# Editing a nanobody against a GntR family transcriptional regulator

The target, a bacterial GntR family transcriptional regulator: MYLQIVEQIRQRVAAGDWPVGQELPSIRALAADLRVSVITVKRAYLDLESEGVIVTRHGKGSFVADAQGLAKDMRLAQLDTHLAAASEIARSLAMPEPELIERLRSALNNQEPEA

The starting nanobody: QVQLQESGGGLVQAGGSLRLSCAASGRISSFNTVGWYRQAPGKERELVATINSGGDTYYADSVRGRFTIARDNAKNTVYLQMNSLNPEDTAVYYCNAVRLRPGTLQSDSYWGQGTQVTVSS

Folding the sequences together gives this model.
């Protein structure tokens, strides 16, 4: 599924594993490696380009774009997604807001290992 | 297993120049992107400059026009020439190299241990 390709590339860019200028694999090579159609990979690259995550240089390939604050915005959006999920769970438990805040504060102080 | 070793850091007066070197234990031509990051005390690590296998370069706005990244494949070394230094450039500078397995999304990222650059006023 092309959405999985989009997400994996986004994560590498947002985490800094792929810096600005990093060349992406060719569409044909990646399609062969993942055993999906060329159309599937092309769609993923087009979506990433429309989001500003990558740039395509005619005849040269696709590259991680110069992130003009985009990486921070993507990390903030990811944070908001997790906070929304935590809020839904807390609401289903009828958790008082002060307790939710304290749980977040505890997580920050414990500095749990990155997963 | 690739190791990266930075050198060339030190203390320099504002307006001065330094050249950082990053030597790789493996073949530097095998890396798709090599770059420099820096981290000042109490701040997040930030990208300074990159150079890809095709020779395209990128510079953070704060260093554009003052810093130059270059790759010397024969010496397995990447350089960062830093001119017109100011105290805001004070940081630990890290070399980073990324190798993509051809045709895949699989990559390895390697980091040096860092070299201190201190710019006095």
């Amino acid at each position: 599924m092309y959405l999985q390709i989009v997400e994996q590339i986004r994560q590498r860019v947002a985490a800094g594993d792929w810096p600005v200028g990093q060349e992406l694999p060719s569409i044909r090579a990646l399609a062969a490696d993942l055993r999906v159609s060329v159309i599937t990979v092309k769609r993923a690259y087009l979506d990433l380009e429309s989001e500003g995550v990558i740039v395509t240089r005619h005849g040269k390939g696709s590259f991680v774009a110069d992130a003009q604050g985009l990486a921070k915005d993507m990390r903030l959006a990811q944070l908001d997604t997790h906070l929304a999920a935590a809020s839904e769970i807390a609401r289903s438990l009828a958790m008082p807001e002060p307790e939710l805040i304290e749980r977040l504060r505890s997580a920050l102080n414990n500095q749990e290992p990155e997963a | 297993q690739v190791q990266l070793q930075e050198s060339g850091g030190g203390l320099v007066q504002a307006g001065g120049s330094l050249r950082l070197s990053c030597a790789a234990s493996g073949r530097i031509s095998s890396f798709n992107t090599v770059g420099w990051y820096r981290q000042a005390p109490g701040k997040e690590r930030e990208l300074v400059a990159t150079i890809n296998s095709g020779g395209d370069t990128y510079y953070a706005d704060s260093v554009r026009g003052r810093f130059t990244i270059a790759r010397d494949n024969a010496k397995n070394t990447v350089y960062l020439q830093m001119n017109s230094l100011n105290p805001e450039d004070t940081a630990v500078y890290y070399c980073n190299a990324v190798r993509l397995r051809p045709g895949t999304l699989q990559s390895d990222s390697y980091w040096g241990q860092g070299t201190q650059v201190t710019v006095s006023s």

The site centres on a target loop running from Asp17 to Pro25. Around it lie the target's helical residues Gln8, Ile9, Arg12, Leu30, Asp33 and Leu34, its strand residue Arg57, and another loop carrying Asp66 and Gln68.

Numbering is sequential along each chain and follows no antibody scheme. All structures and binding effects described here are inferred by computation, not observed. Each step edits the incumbent, the best design so far.

## Tyr58Phe/Arg99Ser

What consequence does Tyr58Phe/Arg99Ser have for binding? Predicted binding becomes stronger, and both edits are carried forward.

In CDR2, Tyr58 rests against target Val20 and Asp66, whereas Phe58 meets target Val20 and Gly21. Removing the hydroxyl may suit the nonpolar valine. Position 99 in CDR3 makes no lasting contact either way, and binder Leu100 loses its packing against target Pro25. Neither edit can be credited alone.

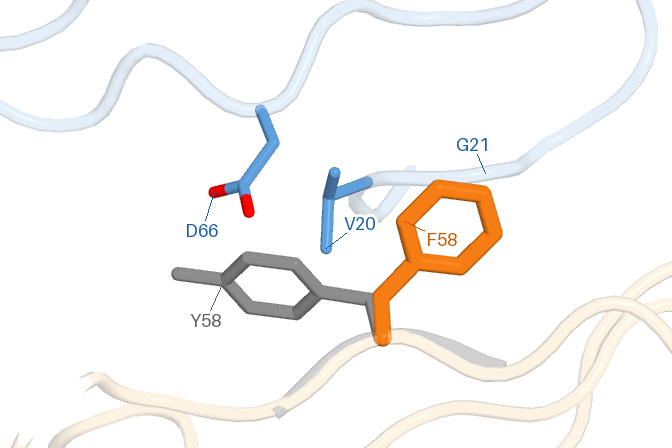
Tyr58Phe, with the old side chain gray, the new one orange, and target Val20, Gly21 and Asp66 blue. Dashes in these pictures mark polar contacts in a single prediction; the text counts only contacts that most of the models share.

## Phe58Leu/Thr104Ser

Should Phe58Leu/Thr104Ser bind worse than the incumbent? Yes, it is predicted to bind far worse.

The variant cannot be placed reliably, so only the old contacts offer clues. Leucine lacks the flat ring that covers target Val20 and Gly21, and serine removes a methyl from CDR3 beside target Asp33. Either could loosen the fit.

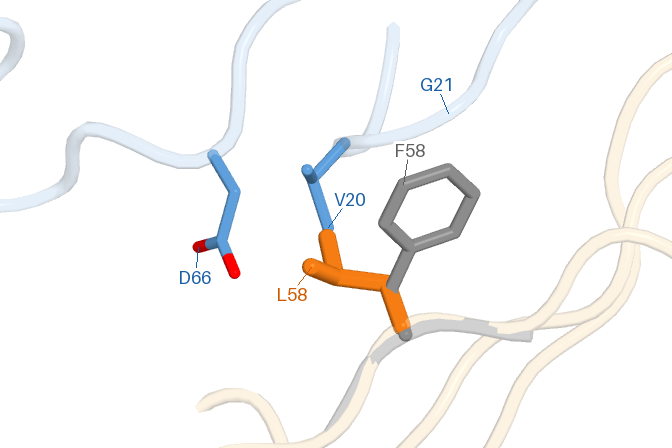
Phe58Leu overlaid on the earlier pose, with target Val20, Gly21 and Asp66.

## Thr50Met/Gly103Thr

Would ordering Thr50Met/Gly103Thr give a better binder? No, a much worse one is expected.

No dependable binding mode emerges. Methionine cannot reproduce the hydrogen bond from Thr50 in CDR2 to the backbone of target Val20. Gly103 in CDR3 skims target Pro25, Ala29, Leu30 and Asp33, where a branched side chain may not fit.

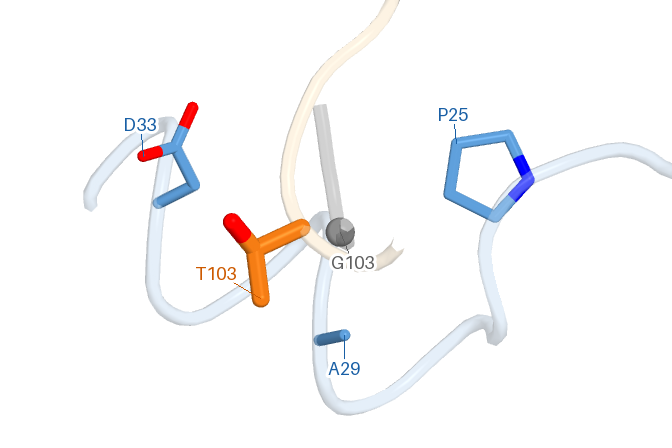
Gly103Thr beside target Pro25, Ala29 and Asp33.

## Val34Met/Val98Met/Leu105Met

Which binds more strongly, Val34Met/Val98Met/Leu105Met or the incumbent? The variant is predicted to be stronger and becomes the incumbent.

In CDR3, Val98 reaches only target Pro19, while the longer Met98 also reaches target Trp18 and Gln22. Met105 trades target Pro25 for Leu34, retaining contact with target Gln8, Ile9, Trp18 and Leu30 and a backbone hydrogen bond to target Arg12. Flexible methionines plausibly fill these largely nonpolar surfaces better.

Backbone hydrogen bonds also appear from binder Thr33 to target Gln22 and from binder Asp61 to target Gln68. Position 34 in CDR1 stays off the interface, though an indirect contribution is possible.

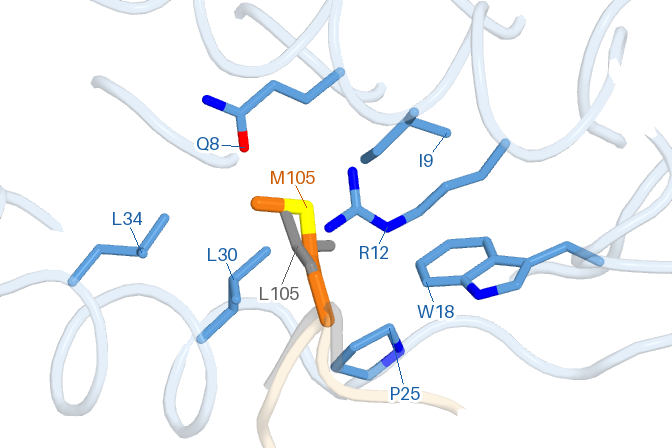
Leu105Met among target Gln8, Ile9, Arg12, Trp18, Pro25, Leu30 and Leu34.

## Thr33Ser/Asp56Ser/Phe58Ile

Does binding go down with Thr33Ser/Asp56Ser/Phe58Ile? Yes, predicted binding drops sharply.

In the incumbent, Thr33 of CDR1 sits against target Pro19 and hydrogen-bonds to target Gln22, while Asp56 of CDR2 forms a salt bridge with target Arg57. The variant, whose placement is uncertain, gives up a methyl, a charge and the ring at 58 together.

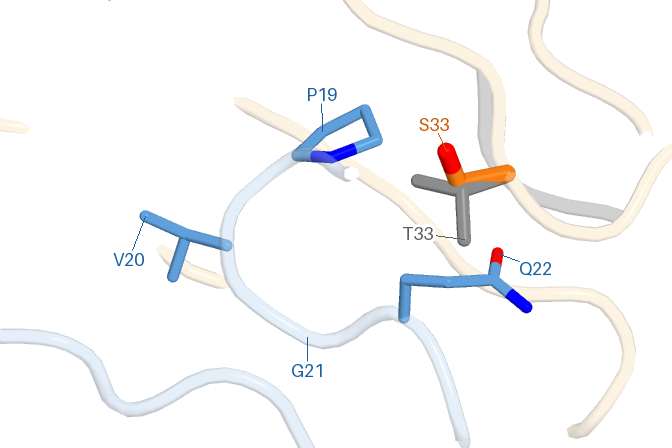
Thr33Ser overlaid on the earlier pose, with target Pro19, Val20, Gly21 and Gln22.

## Tyr59Glu/Thr104Arg/Ser107Thr

Does Tyr59Glu/Thr104Arg/Ser107Thr do anything to binding? Yes, it greatly weakens modelled binding.

Arg104 could in principle pair with target Asp33, but no trustworthy complex supports this. Its bulk may be unwelcome, or branching at 107 in CDR3 may disturb the hydrogen bond to target Trp18. Tyr59 in CDR2 bonds to target Gln68 through backbone, so its side chain's role is unclear.

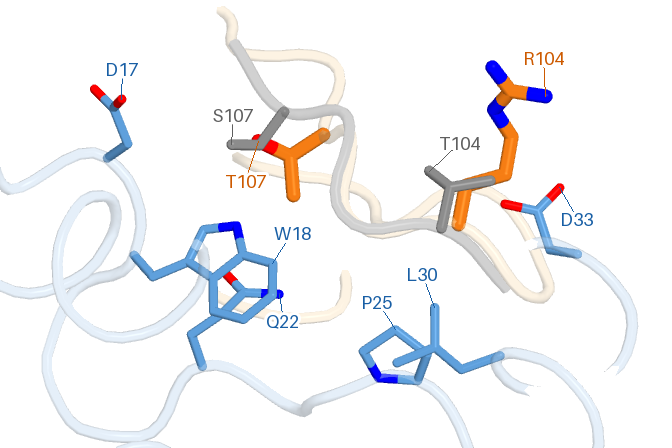
Thr104Arg/Ser107Thr with target Trp18, Pro25, Leu30 and Asp33.

## Asn96Glu/Leu100Met/Gly103Ser

What does Asn96Glu/Leu100Met/Gly103Ser do to binding? Computed binding becomes much weaker.

These CDR3 edits leave the docking unresolved. Glutamate puts a charge where Asn96 grazes target Pro19, methionine reshapes a side chain resting on target Trp18 and Pro25, and serine may restrict the loop where glycine lets it bend.

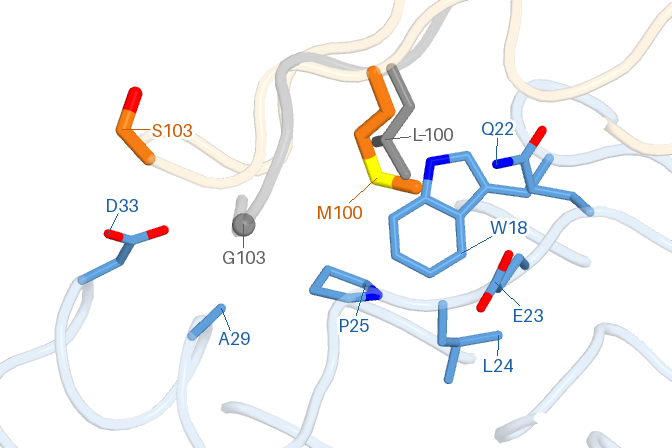
Leu100Met/Gly103Ser with target Trp18, Pro25, Ala29 and Asp33.

## Tyr59His/Asn96Thr/Ser109Asp

Should Tyr59His/Asn96Thr/Ser109Asp bind worse than the incumbent? Yes, far worse, according to the prediction.

No reliable structure results, and the old contacts explain little. Tyr59 offers a backbone bond to target Gln68, Asn96 only brushes target Pro19, and Ser109 in CDR3 has no regular partner.

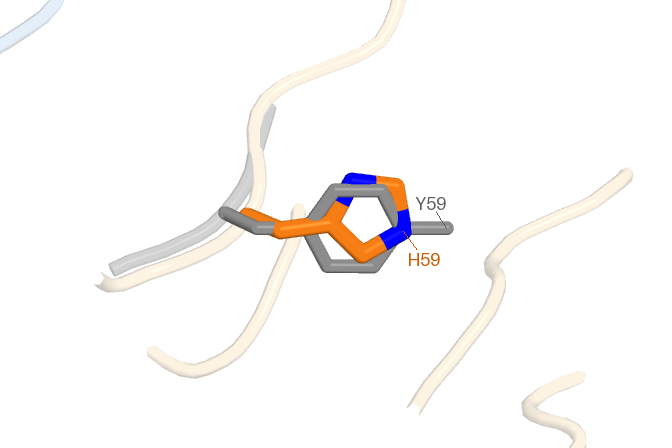
Tyr59His, with no target residue near enough to draw.

## Thr50Ser/Asp56Asn/Phe58Tyr

Would Thr50Ser/Asp56Asn/Phe58Tyr make a better binder? No, it is predicted to make a far poorer one.

All three CDR2 edits are conservative, yet the binder finds no clear orientation. Neutral asparagine cannot keep the salt bridge to target Arg57, a plausible cost. The methyl lost at 50 and the hydroxyl restored at 58, both near target Val20, may also matter.

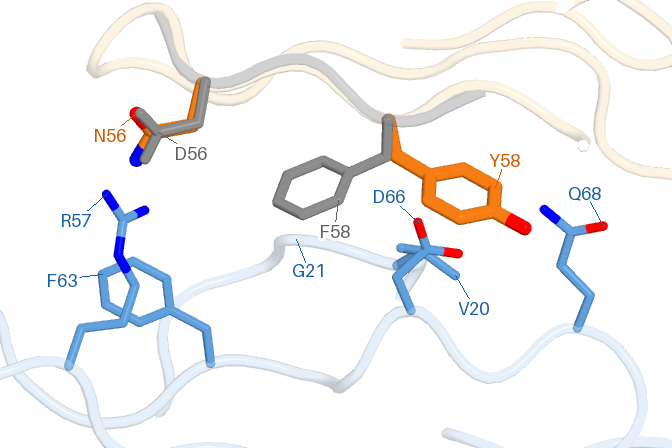
Asp56Asn/Phe58Tyr overlaid on the earlier pose, with target Val20, Gly21, Arg57 and Asp66.

## Asp56Gln/Gly103Tyr

Which binds more strongly, Asp56Gln/Gly103Tyr or the incumbent? The incumbent does, by a wide predicted margin.

Glutamine removes the charge facing target Arg57, and tyrosine adds a large ring where glycine lies close to target Pro25 and Ala29. Lost attraction and crowding are both possible, but the variant's geometry is too uncertain to say.

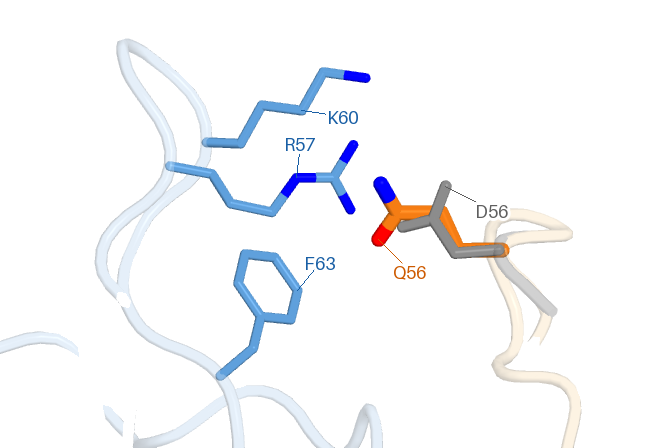
Asp56Gln overlaid on the earlier pose, with target Arg57, Lys60 and Phe63.

## Ser107Thr/Ser109Arg

If Ser107Thr/Ser109Arg is introduced, does binding go down? Yes, computed binding falls steeply.

Arg109 gains a hydrogen bond to the backbone of target Asp17. However, Thr107 merely leans on target Trp18, where serine hydrogen-bonds to it. Binder Thr33 also loses its packing against target Pro19 and Gln22 and its backbone bond to the latter. The new bond apparently cannot repay these losses.

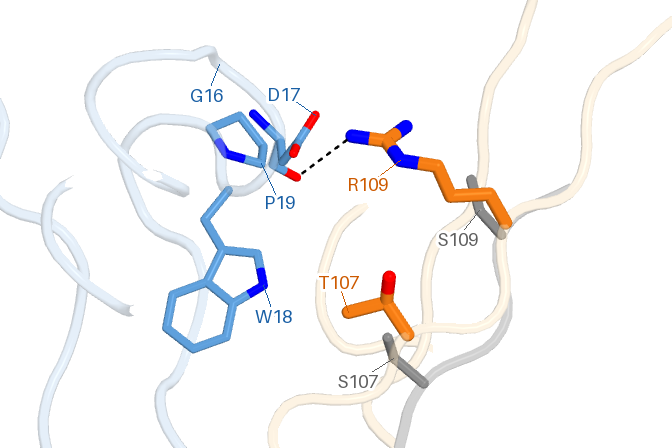
Ser107Thr/Ser109Arg with target Gly16, Asp17, Trp18 and Pro19, the old binder overlaid on the new pose.

## Asn32Tyr/Thr33Ala/Asp56Gln

Does Asn32Tyr/Thr33Ala/Asp56Gln affect binding at all? Yes, it is expected to weaken it severely.

Ala33 lacks the hydroxyl that bonds to target Gln22, and Tyr32 adds bulk to CDR1 near that same residue. Gln56 again forfeits the salt bridge to target Arg57. With no credible complex, these possible causes remain tangled.

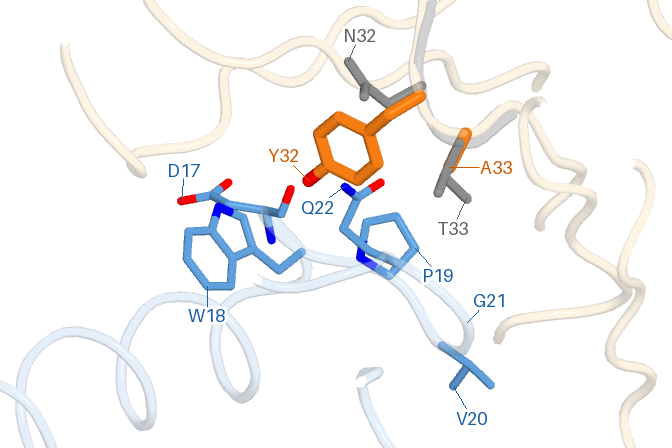
Asn32Tyr/Thr33Ala overlaid on the earlier pose, with target Asp17 through Gln22.

## Thr104Val/Met105Tyr

What consequence does Thr104Val/Met105Tyr have? Modelled binding becomes far weaker.

The binder's position is poorly defined. A rigid tyrosine may not fit the pocket that Met105 occupies among target Ile9, Trp18, Leu30 and Leu34. Valine keeps threonine's shape but offers no hydroxyl beside the charged target Asp33.

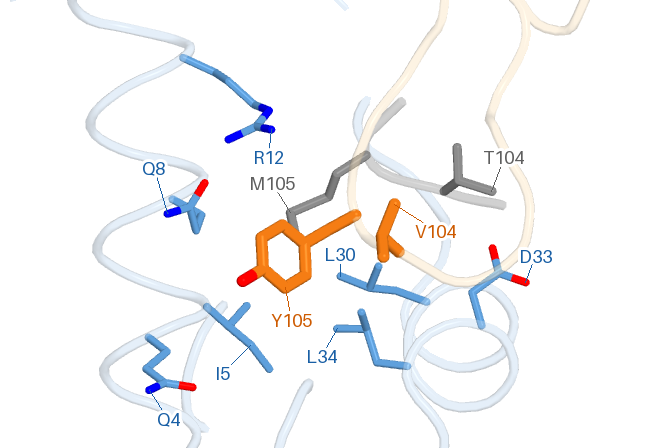
Thr104Val/Met105Tyr with target Gln8, Arg12, Leu30, Asp33 and Leu34.

## Asp56Tyr/Leu100Phe/Ser109Gly

Should Asp56Tyr/Leu100Phe/Ser109Gly bind worse than the incumbent? Yes, the prediction is much worse.

No convincing arrangement appears. Tyr56 cannot balance the charge of target Arg57, and Phe100 may be too broad for leucine's place against target Trp18 and Pro25. Gly109 removes no persistent contact but could slacken CDR3.

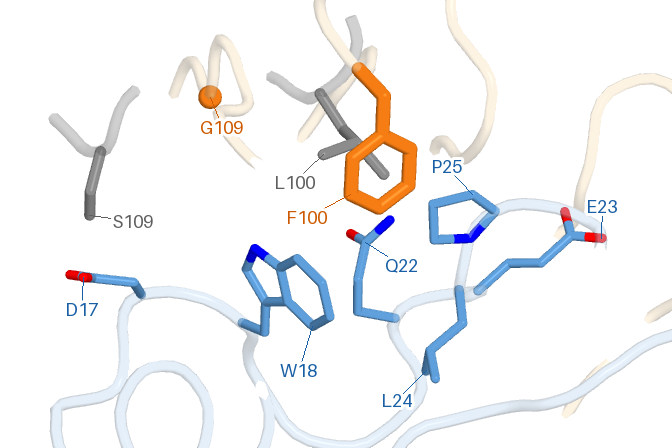
Leu100Phe/Ser109Gly with target Asp17, Trp18, Gln22 and Pro25.

## Asp56Thr/Met98Val/Met105Leu

Would ordering Asp56Thr/Met98Val/Met105Leu give a better binder? No, a far worse one is predicted.

Thr56 only grazes target Arg57. Val98 retreats to target Pro19 alone, and Leu105 exchanges target Leu34 for Pro25. The backbone bonds from binder Thr33 and Asp61 disappear although Met34 remains, suggesting that Met34 alone does not secure them.

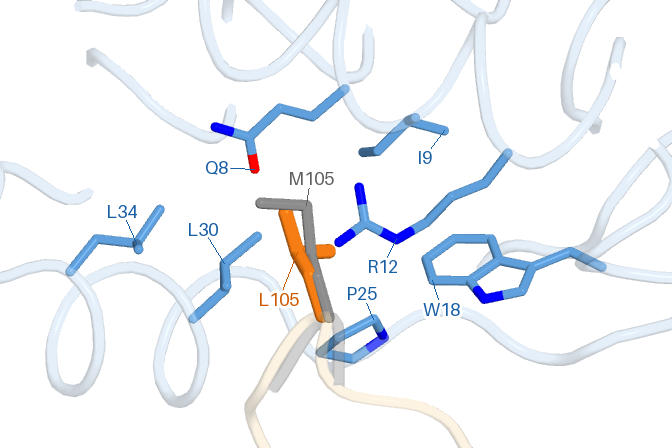
Met105Leu among target Ile9, Trp18, Pro25, Leu30 and Leu34.

## Tyr59Gln/Leu100Phe

Which binds more strongly, Tyr59Gln/Leu100Phe or the incumbent? The incumbent is computed to be much stronger.

Once more, a variant carrying Phe100 cannot be docked with confidence. That fits crowding at target Trp18 and Pro25, although losing the Tyr59 ring could also unsettle CDR2.

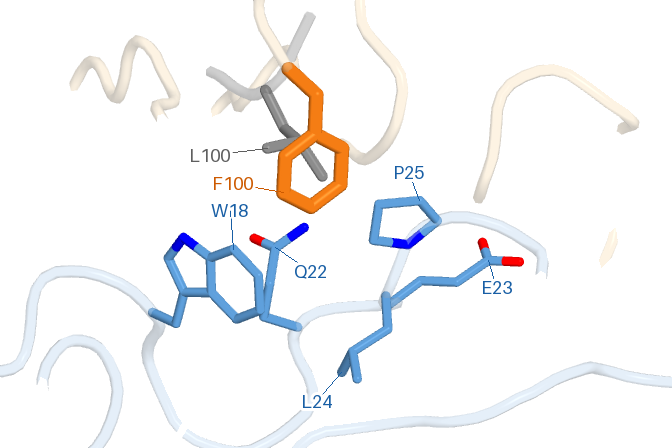
Leu100Phe with target Trp18 and Gln22 through Pro25.

## Asp56Thr/Met98Thr

Does binding go down with Asp56Thr/Met98Thr? Yes, a large drop is predicted.

Thr56 touches target Arg57 without a salt bridge, and the short Thr98 keeps target Pro19 but loses Trp18 and Gln22. The backbone bonds from binder Thr33 and Asp61 vanish, and Met105 leaves target Leu34. Binder Phe31, Leu100 and Met105 gain packing against target Glu23, Gln22 and Arg12 respectively, apparently too little to compensate.

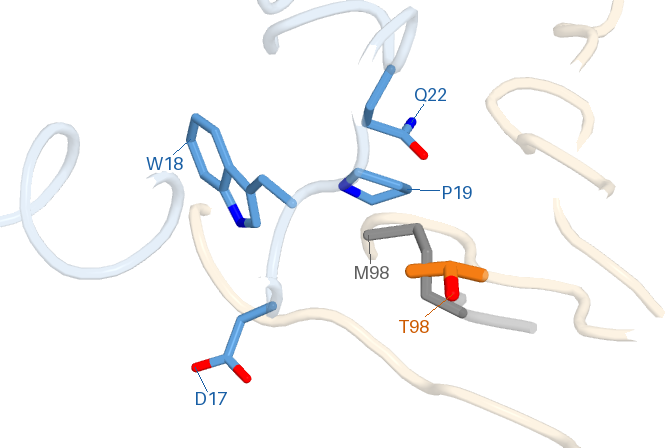
Met98Thr with target Asp17, Trp18, Pro19 and Gln22.

## Thr50Phe/Thr104Phe/Met105Asp

Does Thr50Phe/Thr104Phe/Met105Asp change binding at all? Yes, it weakens predicted binding drastically.

No settled pose is found. Asp105 would bury a charge in a mostly hydrophobic pocket, which is usually costly. Phe50 cannot keep threonine's hydrogen bond to target Val20, and Phe104 may crowd target Asp33.

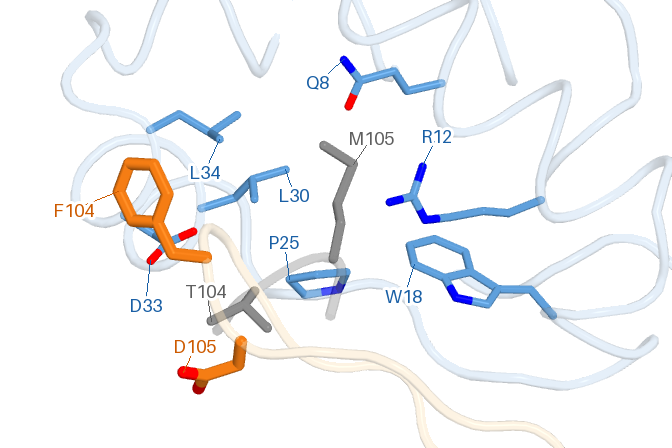
Thr104Phe/Met105Asp overlaid on the earlier pose, with target Arg12, Trp18, Leu30, Asp33 and Leu34.

## Phe58Tyr/Thr104Ser

What does Phe58Tyr/Thr104Ser do to binding? Predicted binding becomes weaker.

Tyr58 keeps target Val20 and Gly21 but loses target Asp66, which Phe58 reaches in the incumbent. Ser104 only brushes target Pro25, Leu30 and Asp33, whereas threonine packs against that aspartate. Binder Asp61 also loses its backbone bond to target Gln68. Both patches seem to loosen.

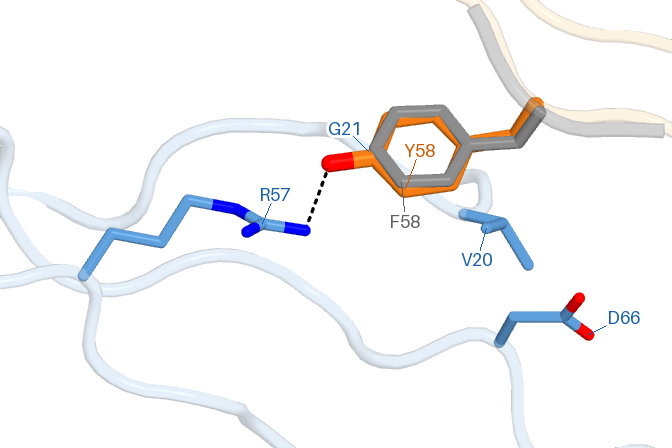
Phe58Tyr with target Val20, Gly21, Arg57 and Asp66.

## Val34Met/Tyr58Phe/Val98Met/Arg99Ser/Leu105Met

The best design combines the edits of the first and fourth steps. It is predicted to bind far better than the starting nanobody, with a confidently modelled interface.

Its sequence: QVQLQESGGGLVQAGGSLRLSCAASGRISSFNTMGWYRQAPGKERELVATINSGGDTFYADSVRGRFTIARDNAKNTVYLQMNSLNPEDTAVYYCNAMSLRPGTMQSDSYWGQGTQVTVSS

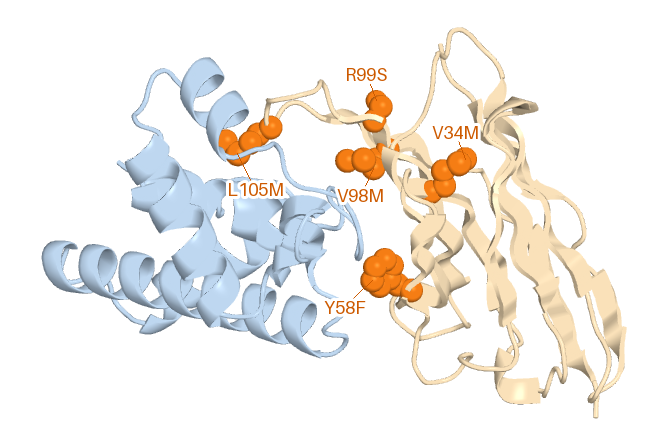
The final complex, with the target pale blue, the binder pale orange and the side chains that differ from the start as orange spheres.

## What this target wants from a binder

The predictions favor close nonpolar packing around the target's Trp18 to Pro25 loop. On the binder, that means flexible methionine at 98, leucine at 100 and framework position 47, and phenylalanine at 58. Another methionine at 105 fills the pocket between target Trp18 and the helices.

They also favor short polar side chains around that core. Binder Asp56 pairs with target Arg57, Thr33 bonds to target Gln22, and Ser107 bonds to target Trp18. Binder Thr50 and Asn52 hold the target's backbone at Val20 and Gly21, while binder Thr104 meets target Asp33, and binder Tyr59 and Asp61 engage target Gln68.

Because every step combines edits, each preference is an inference. With that caution, the predictions argue against neutralizing position 56, shortening 98, enlarging Gly103, placing aromatic rings at 100 or 105, burying a charge at 105, or trading established hydrogen bonds for new contacts at the rim.